# Side-chain swaps in a nanobody against a halobacterial PIN domain protein

Target, a putative nucleic acid-binding protein from Halobacteria containing a PIN domain: MTDSTVDFHPLFVDTGPLYARFDSADRHHDRTVSVLSRIREGSLRYRPLYTSRYVLGELTRLLLYNIGHTAASTALSTIRNSDLFVVLSDEQRSFQAACETFARYDDQAISLVDHLSAALAETHDIDHVFSFDCDFDTLGYVRVPDAHS

Starting nanobody, numbered sequentially along its chain: QVQLQESGGGLVQAGGSLRLSCAASGRSPSFRLKGWYRQAPGKEREFVATIKLYGVTNYADSVKGRFTISRDNAKNTVYLQMNSLKPEDTAVYYCAASSRGSSGGGPNDPEGMDYWGQGTQVTVSS

Co-folded model of the target and the binder:
């Protein structure tokens, strides 16, 4: 019987890994570069890579503050010009749902950007998230890399 | 511990409507998936409808256009509006929830649900 073809999963990429990619002093830099290299060569079966305009806003703010404008501009240009990434636009329904969920779960330190990311991922049928933040485990996503990879 | 409590079941004439509610109590995580399942006498439990945390829905073909699932995250409550009811809709209706991230292409499998309510009877007379 034909076995299932190993399919690619779409992957949502959070601010943490993107920041770590562009800050070589970040504690997650080497791991992030390794994960992205494995994705590019196909040994990690993730395609396409999604992120959002909110993540890009957060990323560029952090790079500007911690490193400088050249680093922030380079990161923005690299992501926007990459054929690896698809930058999702926000949707009014996703934004509304994220705001409501953020307000409801006031006893958890899950940011509005993370709720927006989760809402966009849900709309696009994305179950896997590249993040170093355990918030996505709490929201029920498959987090990449897991704590032991 | 999280508990699910259904309400709104009862007896209704064919063509009528009912609204089921399911409230979750206790300190709960974000349930990524909530849904309704039903079981008629002598039949296996079957999928009715699901709704994801941010509003994406899925329906069994037998209820599309007649049933509407919705959720109110502020009240931690999920609803099933059932319109144009038929005798074939007679069943015990169960509320269910899962915190799991993987819902796959077949999230309709009841074994994917972590929490279940006790059920509420819906009876549709001809």
């Amino acid at each position: 019987m034909t076995d299932s073809t190993v399919d690619f999963h779409p992957l949502f990429v959070d601010t943490g890994p993107l920041y770590a990619r562009f800050d070589s002093a970040d504690r997650h830099h080497d791991r992030t570069v390794s994960v992205l290299s494995r994705i590019r060569e196909g040994s990690l079966r993730y395609r396409p890579l999604y992120t959002s305009r909110y993540v890009l806003g957060e990323l560029t703010r952090l790079l500007l503050y911690n490193i400088g404008h050249t680093a922030a501009s380079t990161a923005l240009s690299t992501i926007r010009n990459s054929d690896l990434f698809v930058v999702l636009s926000d949707e009014q329904r996703s934004f509304q749902a994220a705001c409501e969920t953020f307000a409801r779960y006031d006893d958890q330190a899950i940011s509005l950007v993370d709720h927006l990311s989760a809402a966009l991922a849900e709309t696009h049928d994305i179950d896997h998230v590249f993040s170093f933040d355990c918030d996505f485990d709490t929201l029920g996503y498959v987090r990449v890399p897991d704590a032991h990879s | 511990q999280v508990q699910l409590q259904e309400s709104g079941g009862g007896l209704v004439q064919a063509g009528g409507s009912l609204r089921l509610s399911c409230a979750a109590s206790g300190r709960s995580p974000s349930f990524r998936l909530k849904g309704w399942y039903r079981q008629a006498p002598g039949k296996e439990r079957e999928f009715v409808a699901t709704i994801k945390l941010y509003g994406v829905t899925n329906y069994a073909d037998s209820v599309k256009g007649r049933f509407t699932i919705s959720r109110d995250n502020a009240k931690n409550t999920v609803y099933l509006q059932m319109n144009s009811l038929k005798p074939e809709d007679t069943a015990v209706y169960y509320c269910a929830a899962s915190s799991r991230g993987s819902s796959g292409g077949g999230p309709n499998d009841p074994e994917g649900m972590d929490y279940w309510g006790q059920g509420t009877q819906v009876t549709v007379s001809s």

All structures were computed rather than measured, as was each verdict on whether a swap strengthened, weakened or maintained binding.

## Step 1: Tyr54→Gln

Tyr54→Gln, in CDR2, scored far below the starting design, which remained the baseline. Tyr54 had rested against target helix residues Ala97, Ala98, Thr101, His115, Ala118, Ala119 and Glu122, hydrogen bonding to His115 and, through its backbone, to Glu122. The glutamine variant could not be placed reliably. A flexible, polar side chain probably covered this alanine-rich surface less well than a broad aromatic ring.

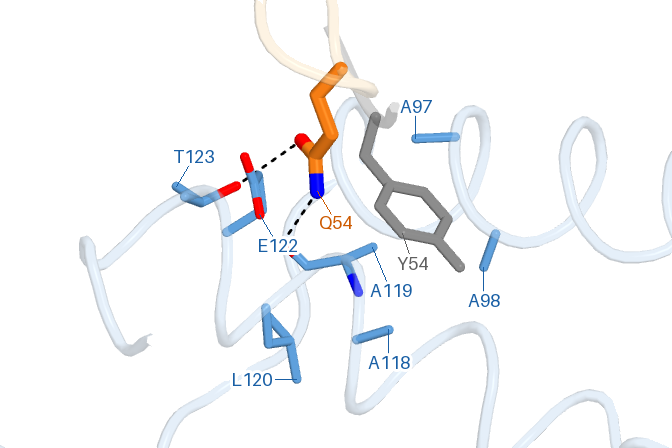
Tyr54→Gln near target Ala97, Ala98, Ala119 and Glu122, with the old side chain gray, the new one orange and target residues blue. These views use one predicted model apiece and draw its polar contacts as dashes; some don't hold up in repeat predictions, and the text doesn't count them.

## Step 2: Arg27→Tyr + Gly101→Val

Arg27→Tyr + Gly101→Val ranked better and became the baseline. In CDR1, Arg27 had formed a salt bridge with target Asp107, whereas Tyr27 found no lasting partner. In CDR3, Gly101 had only grazed target Asp127, but Val101 lay against target Gly140 and Tyr141 and made a backbone-to-backbone hydrogen bond with Gly140.

Binder Leu53 also gained contact with target Tyr105, while binder Arg32 lost its salt bridge to target Asp127 and its contact with Tyr141. Valine's fit against the target loop plausibly explained the gain, although neither swap was tested alone.

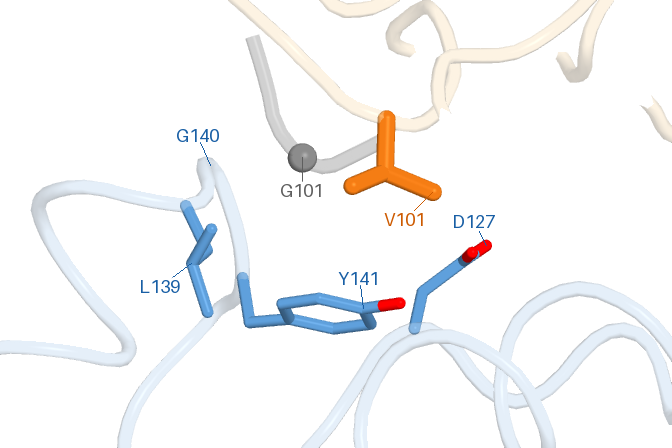
Gly101→Val beside target Asp127, Leu139, Gly140 and Tyr141.

## Step 3: Lys52→Tyr + Leu53→Tyr

The CDR2 pair Lys52→Tyr + Leu53→Tyr was predicted to destabilize the complex and was dropped. Tyr52 still met target Glu122 but lacked lysine's salt bridge to Asp125. Tyr53 kept the backbone hydrogen bond to target Glu122, yet contacted Leu139 instead of Thr101 and Tyr105.

The nanobody shifted: its framework Asn73 moved from target Arg104 to Tyr105, its Val56 lost a backbone hydrogen bond to target Glu122, and its Val101 stopped packing against target Gly140. Lost charge, added bulk or both may have been responsible.

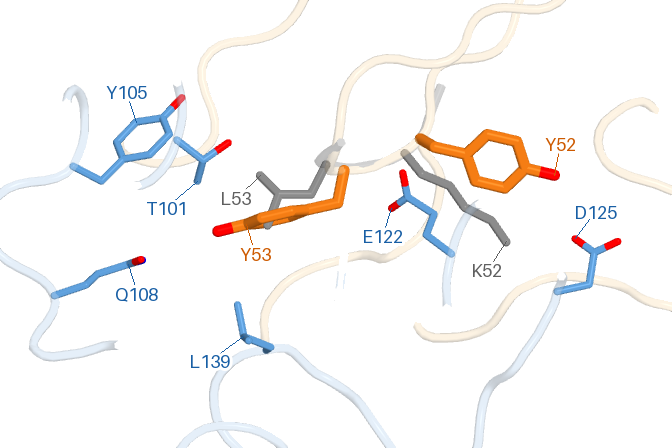
Lys52→Tyr + Leu53→Tyr with target Thr101, Tyr105, Glu122, Asp125 and Leu139.

## Step 4: Lys52→Asn + Arg100→Asp

With Lys52→Asn + Arg100→Asp, the design ranked far worse and was not kept. Lys52 had paired with target Asp125, while Arg100 in CDR3 had merely brushed target Gly140. No dependable binding mode emerged for the variant. Removing positive charge and adding negative charge probably suited a site bearing Glu122, Asp125 and Asp127 poorly.

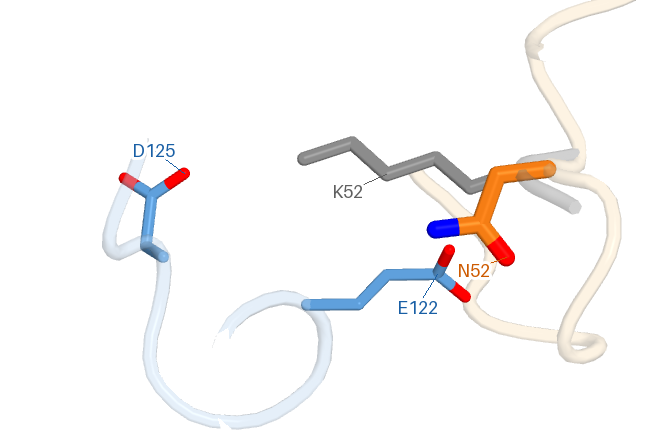
Lys52→Asn, laid onto the baseline pose, with target Glu122 and Asp125.

## Step 5: Tyr54→Phe + Val56→Ile

Tyr54→Phe + Val56→Ile made binding much less likely, by the model, and the baseline stood. The variant's position on the target was uncertain. Phenylalanine retained the ring but lacked the hydroxyl for hydrogen bonding to target His115, and isoleucine added bulk where Val56 had met target Glu122 and Thr123. Either small change could have upset a close fit.

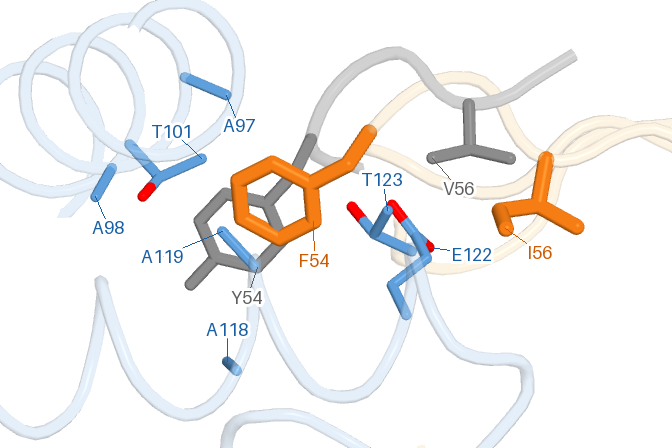
Tyr54→Phe + Val56→Ile among target Ala97, Ala98, Ala119, Glu122 and Thr123.

## Step 6: Arg32→Pro

Arg32→Pro, in CDR1, scored above the baseline and was carried forward. Arginine had leaned on target Leu139 and hydrogen bonded to the backbone of Thr138 and Leu139. Proline kept only the packing against Leu139, so the contacts did not explain the gain. Its ring may have steadied the loop, or spared the cost of immobilizing a long side chain.

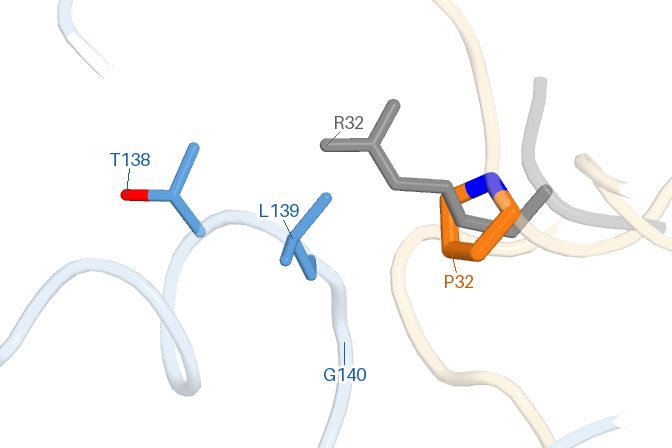
Arg32→Pro next to target Thr138, Leu139 and Gly140.

## Step 7: Arg100→Gln

Arg100→Gln was predicted to be harmless, ranking about level with the baseline, and was not adopted. Arginine had skimmed target Gly140 and Val142, and glutamine skimmed only Gly140. This CDR3 side chain, including its charge, appeared to contribute little.

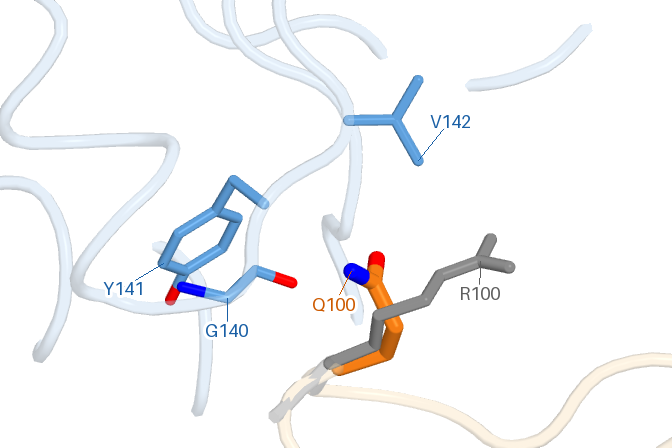
Arg100→Gln near target Gly140, Tyr141 and Val142.

## Step 8: Lys52→Arg + Ser102→Asp

Lys52→Arg + Ser102→Asp ranked worse and was set aside. Arg52 preserved the contact with target Glu122 and the salt bridge to Asp125, and added a bridge to Asp127. In CDR3, however, Ser102 had hydrogen bonded to target Asp127, which Asp102 scarcely reached. Repulsion between the carboxylates may have outweighed the new salt bridge, though arginine's own effect was not isolated.

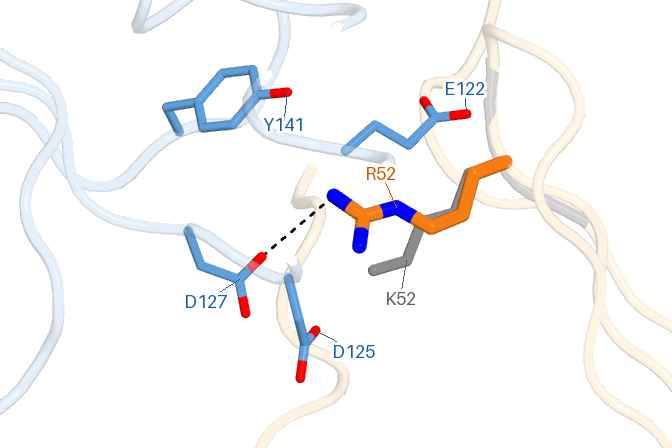
Lys52→Arg with target Glu122, Asp125, Asp127 and Tyr141.

## Step 9: Leu53→His + Tyr54→Leu

Leu53→His + Tyr54→Leu was predicted to destabilize the complex greatly, leaving the baseline unchanged. No trustworthy arrangement of the two proteins was found. Histidine brought polarity where Leu53 had lain against target Thr101 and Tyr105. Leu54, though hydrophobic, offered neither tyrosine's flat ring nor its hydrogen bond to target His115.

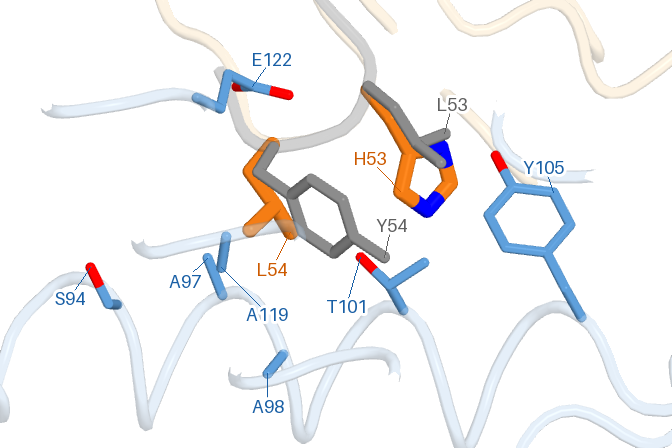
Leu53→His + Tyr54→Leu, overlaid on the baseline pose, with target Ala97, Ala98, Thr101, Tyr105 and Glu122.

## Step 10: Pro32→Val + Tyr54→Arg

Pro32→Val + Tyr54→Arg scored far below the baseline and was discarded. The model could not settle on a placement. Valine might have replaced proline's nonpolar contact with target Leu139, so the likelier cause was arginine's charge facing the target's alanine-rich patch.

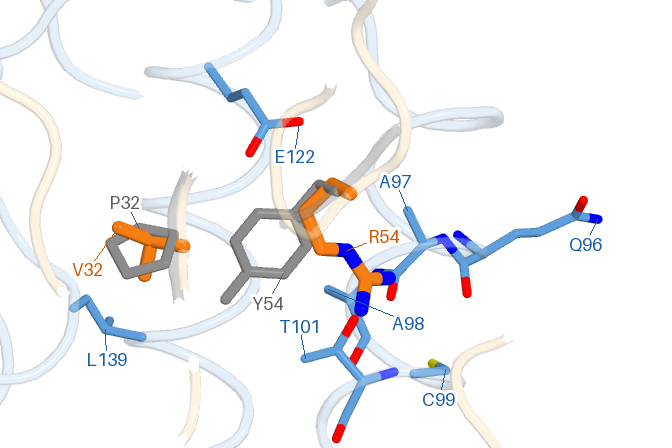
Pro32→Val + Tyr54→Arg, superimposed on the baseline pose, with target Ala97, Ala98, Thr101, Glu122 and Leu139.

## Step 11: Tyr54→Glu + Val56→Ala

Tyr54→Glu + Val56→Ala was predicted to be very harmful and was not retained. The variant's contacts could not be assigned with confidence. In the baseline orientation, glutamate would have put a negative charge among the target's alanines and near its Glu122, while alanine would have offered Glu122 less surface than binder Val56 had.

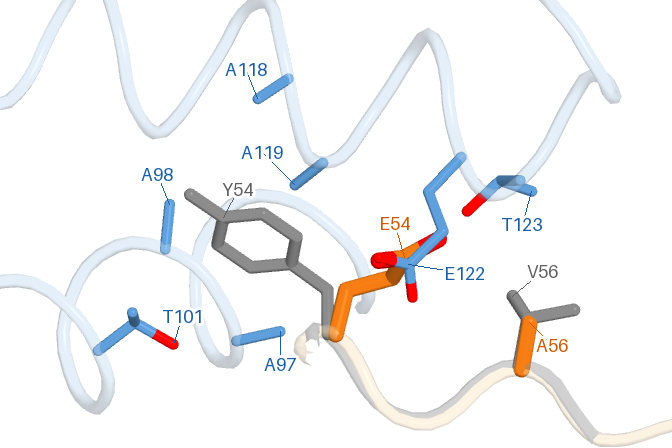
Tyr54→Glu + Val56→Ala, laid onto the baseline pose, with target Ala97, Ala98, Ala119, Glu122 and Thr123.

## Step 12: Val101→His

Val101→His ranked worse, so valine stayed. Histidine reproduced valine's contacts with target Asp127, Gly140 and Tyr141, including the backbone hydrogen bond to Gly140. Elsewhere, binder Leu53 lost touch with target Tyr105. The local contacts did not account for the decline, although the larger ring may have nudged the nanobody out of position.

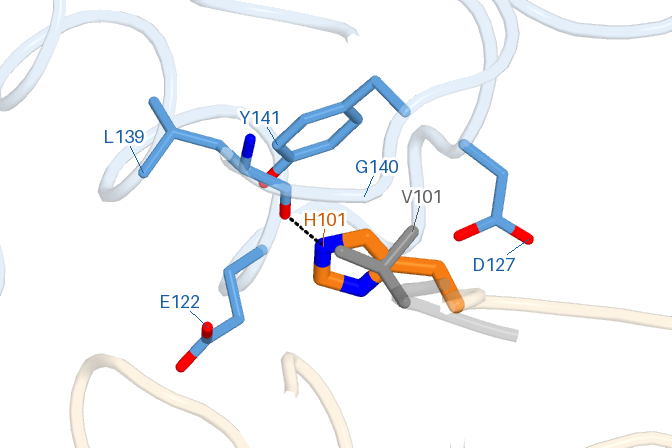
Val101→His beside target Asp127, Leu139, Gly140 and Tyr141.

## Step 13: Ser30→Met + Asn108→Arg

Ser30→Met + Asn108→Arg was predicted to stabilize the complex, and both swaps entered the baseline. In CDR1, Ser30 had touched and hydrogen bonded to target Tyr105. Methionine gave up that bond but stretched across target Tyr105, Thr138 and Leu139. Binder position 108, in CDR3, made no persistent contact before or after. Broader nonpolar packing by Met30 was the more evident explanation, but a contribution from Arg108 could not be excluded.

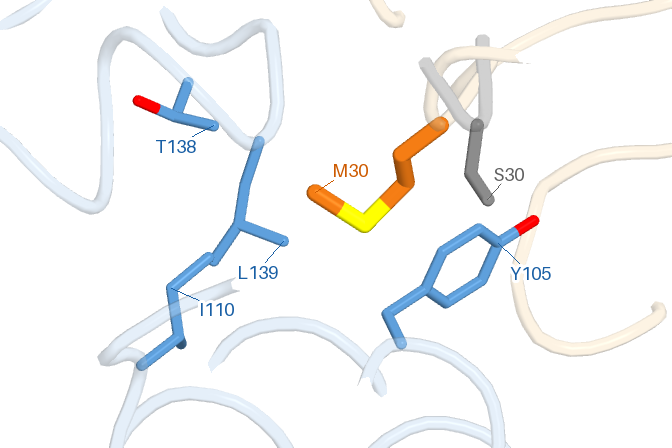
Ser30→Met with target Tyr105, Ile110, Thr138 and Leu139.

## Step 14: Leu53→Arg + Arg100→Ser

The variant carrying Leu53→Arg + Arg100→Ser was less likely to bind, by the model, and was dropped. Arg53 kept its contacts with target Thr101 and Glu122 but left Tyr105 for Leu139, hydrogen bonding to that residue's backbone. Binder Met30 and Pro32 both lost target Leu139, and binder Val56 lost its backbone bond to target Glu122. Ser100, like arginine before it, only grazed target Gly140. Arg53 may therefore have displaced more useful contacts than it made.

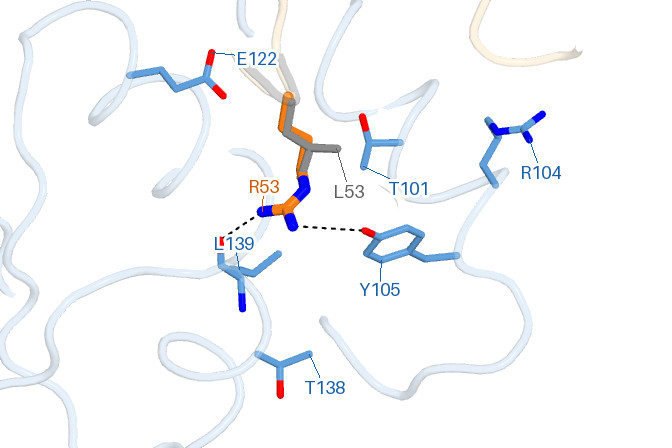
Leu53→Arg among target Thr101, Tyr105, Glu122 and Leu139.

## Step 15: Leu53→His + Tyr54→Thr

Leu53→His + Tyr54→Thr ranked far worse, and the baseline held. The modelled complex was unreliable. Threonine had a hydroxyl but was probably too short to span the target surface from Ala97 to His115 as tyrosine had. His53 may also have disturbed the packing against target Thr101 and Tyr105.

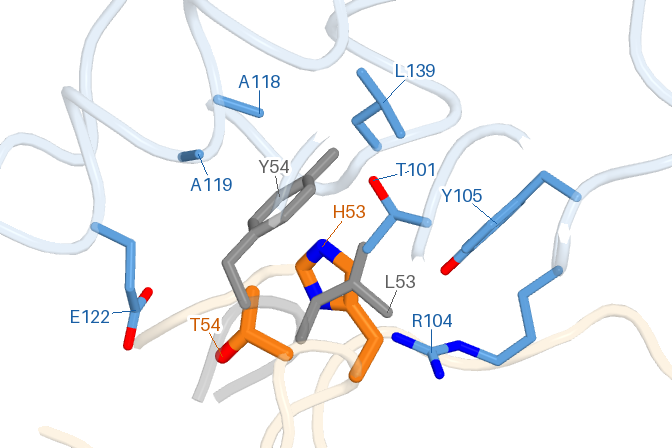
Leu53→His + Tyr54→Thr near target Thr101, Tyr105, Ala118, Ala119 and Glu122.

## Step 16: Pro32→Arg + Ser99→Lys

Pro32→Arg + Ser99→Lys scored below the baseline and was not carried forward. The restored Arg32 traded proline's contact with target Leu139 for a salt bridge to Asp127, a hydrogen bond to the Gly140 backbone, and packing against Gly140 and Tyr141. Binder Val101 lost its own hold on target Gly140 and Tyr141, and position 99 in CDR3 remained peripheral. Arg32 and Val101 seemed to compete for the same target loop, consistent with steps 2 and 6, although Lys99 may have shared in the decline.

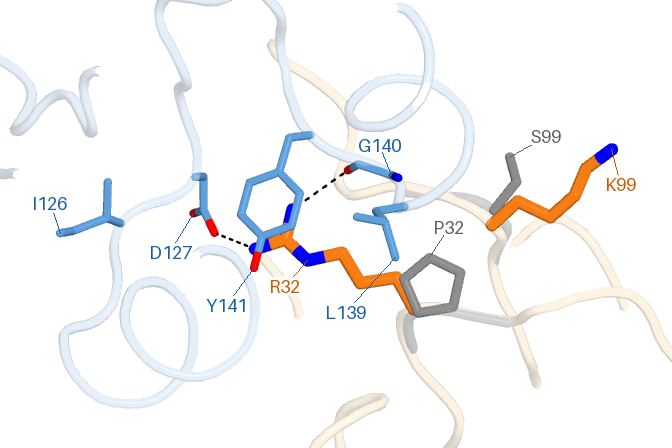
Pro32→Arg + Ser99→Lys with target Asp127, Leu139, Gly140 and Tyr141.

## Step 17: Tyr54→Arg + Gly55→Thr

For Tyr54→Arg + Gly55→Thr, the prediction was severe destabilization, and neither swap was kept. The variant had no well-defined placement. Arginine again replaced the ring that had covered the target's alanines. Gly55 had hydrogen bonded to target Glu122 through its backbone, and a branched side chain there may have strained the CDR2 loop.

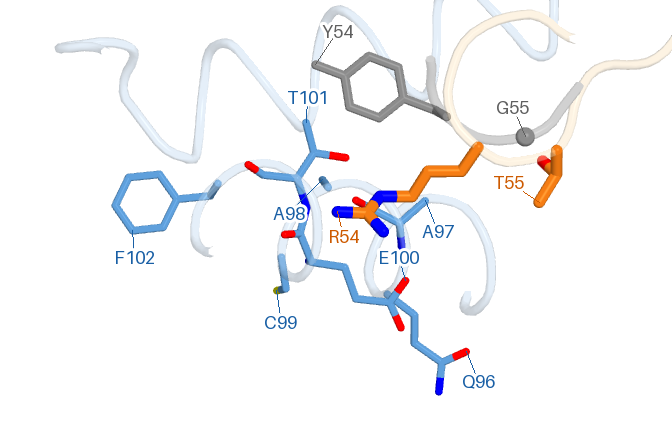
Tyr54→Arg + Gly55→Thr, overlaid on the baseline pose, with target Gln96, Ala97, Ala98, Glu100 and Thr101.

## Step 18: Pro32→Lys + Tyr54→Val

Pro32→Lys + Tyr54→Val scored far below the baseline and was rejected. No convincing binding mode was obtained. Valine could supply neither tyrosine's reach across the target helices nor its hydrogen bond to His115, and lysine put a flexible, charged chain where proline had met target Leu139.

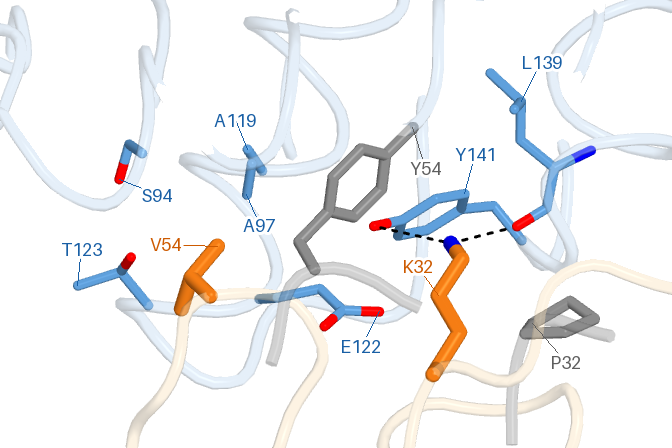
Pro32→Lys + Tyr54→Val near target Ala97, Ala119, Glu122, Leu139 and Tyr141.

## Arg27→Tyr + Ser30→Met + Arg32→Pro + Gly101→Val + Asn108→Arg

The best design combined the swaps from steps 2, 6 and 13. It ranked far better than the starting nanobody, and its interface was predicted with confidence.

Final sequence: QVQLQESGGGLVQAGGSLRLSCAASGYSPMFPLKGWYRQAPGKEREFVATIKLYGVTNYADSVKGRFTISRDNAKNTVYLQMNSLKPEDTAVYYCAASSRVSSGGGPRDPEGMDYWGQGTQVTVSS

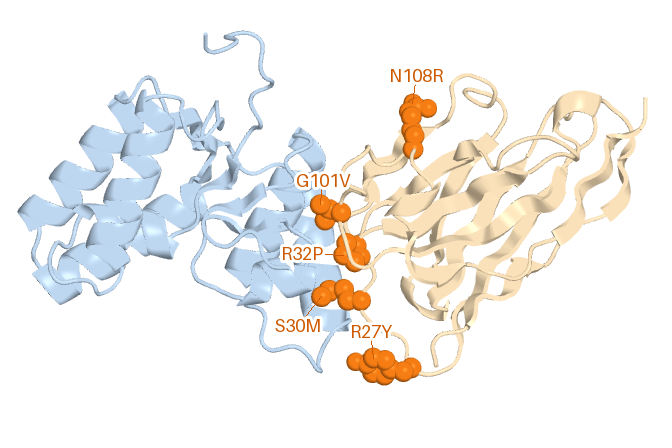
The final complex, with the target pale blue, the nanobody pale orange and the side chains that differ from the start as orange spheres.

The predictions favored an interface anchored by CDR2, with Tyr54 covering the target's alanine-rich helical patch and hydrogen bonding to His115. Every variant lacking this tyrosine ranked far worse, although only glutamine was tested alone. Around it, the backbone of binder residues 53 to 56 held target Glu122, binder Lys52 supplied a positive charge for target Asp125, and binder Leu53 gave target Thr101 and Tyr105 a medium-sized nonpolar partner. Framework Asn73 rested against target Arg104.

Along target residues 138 to 141, the predictions favored nonpolar binder side chains that did not crowd one another: a long methionine at 30, a compact proline at 32, and a valine at 101 whose backbone paired with target Gly140. The small, neutral Ser102 of the binder provided a hydrogen bond to target Asp127. Binder positions 27, 100 and 108 made little or no direct contact.

Besides any replacement of Tyr54, the predictions disfavored histidine at binder position 101. They also disfavored combinations that removed the positive charge at 52, put bulky or polar residues at 53, set an acid at 102, or returned a long basic side chain to 32. A new salt bridge or hydrogen bond brought no predicted benefit in variants that gave up neighboring contacts.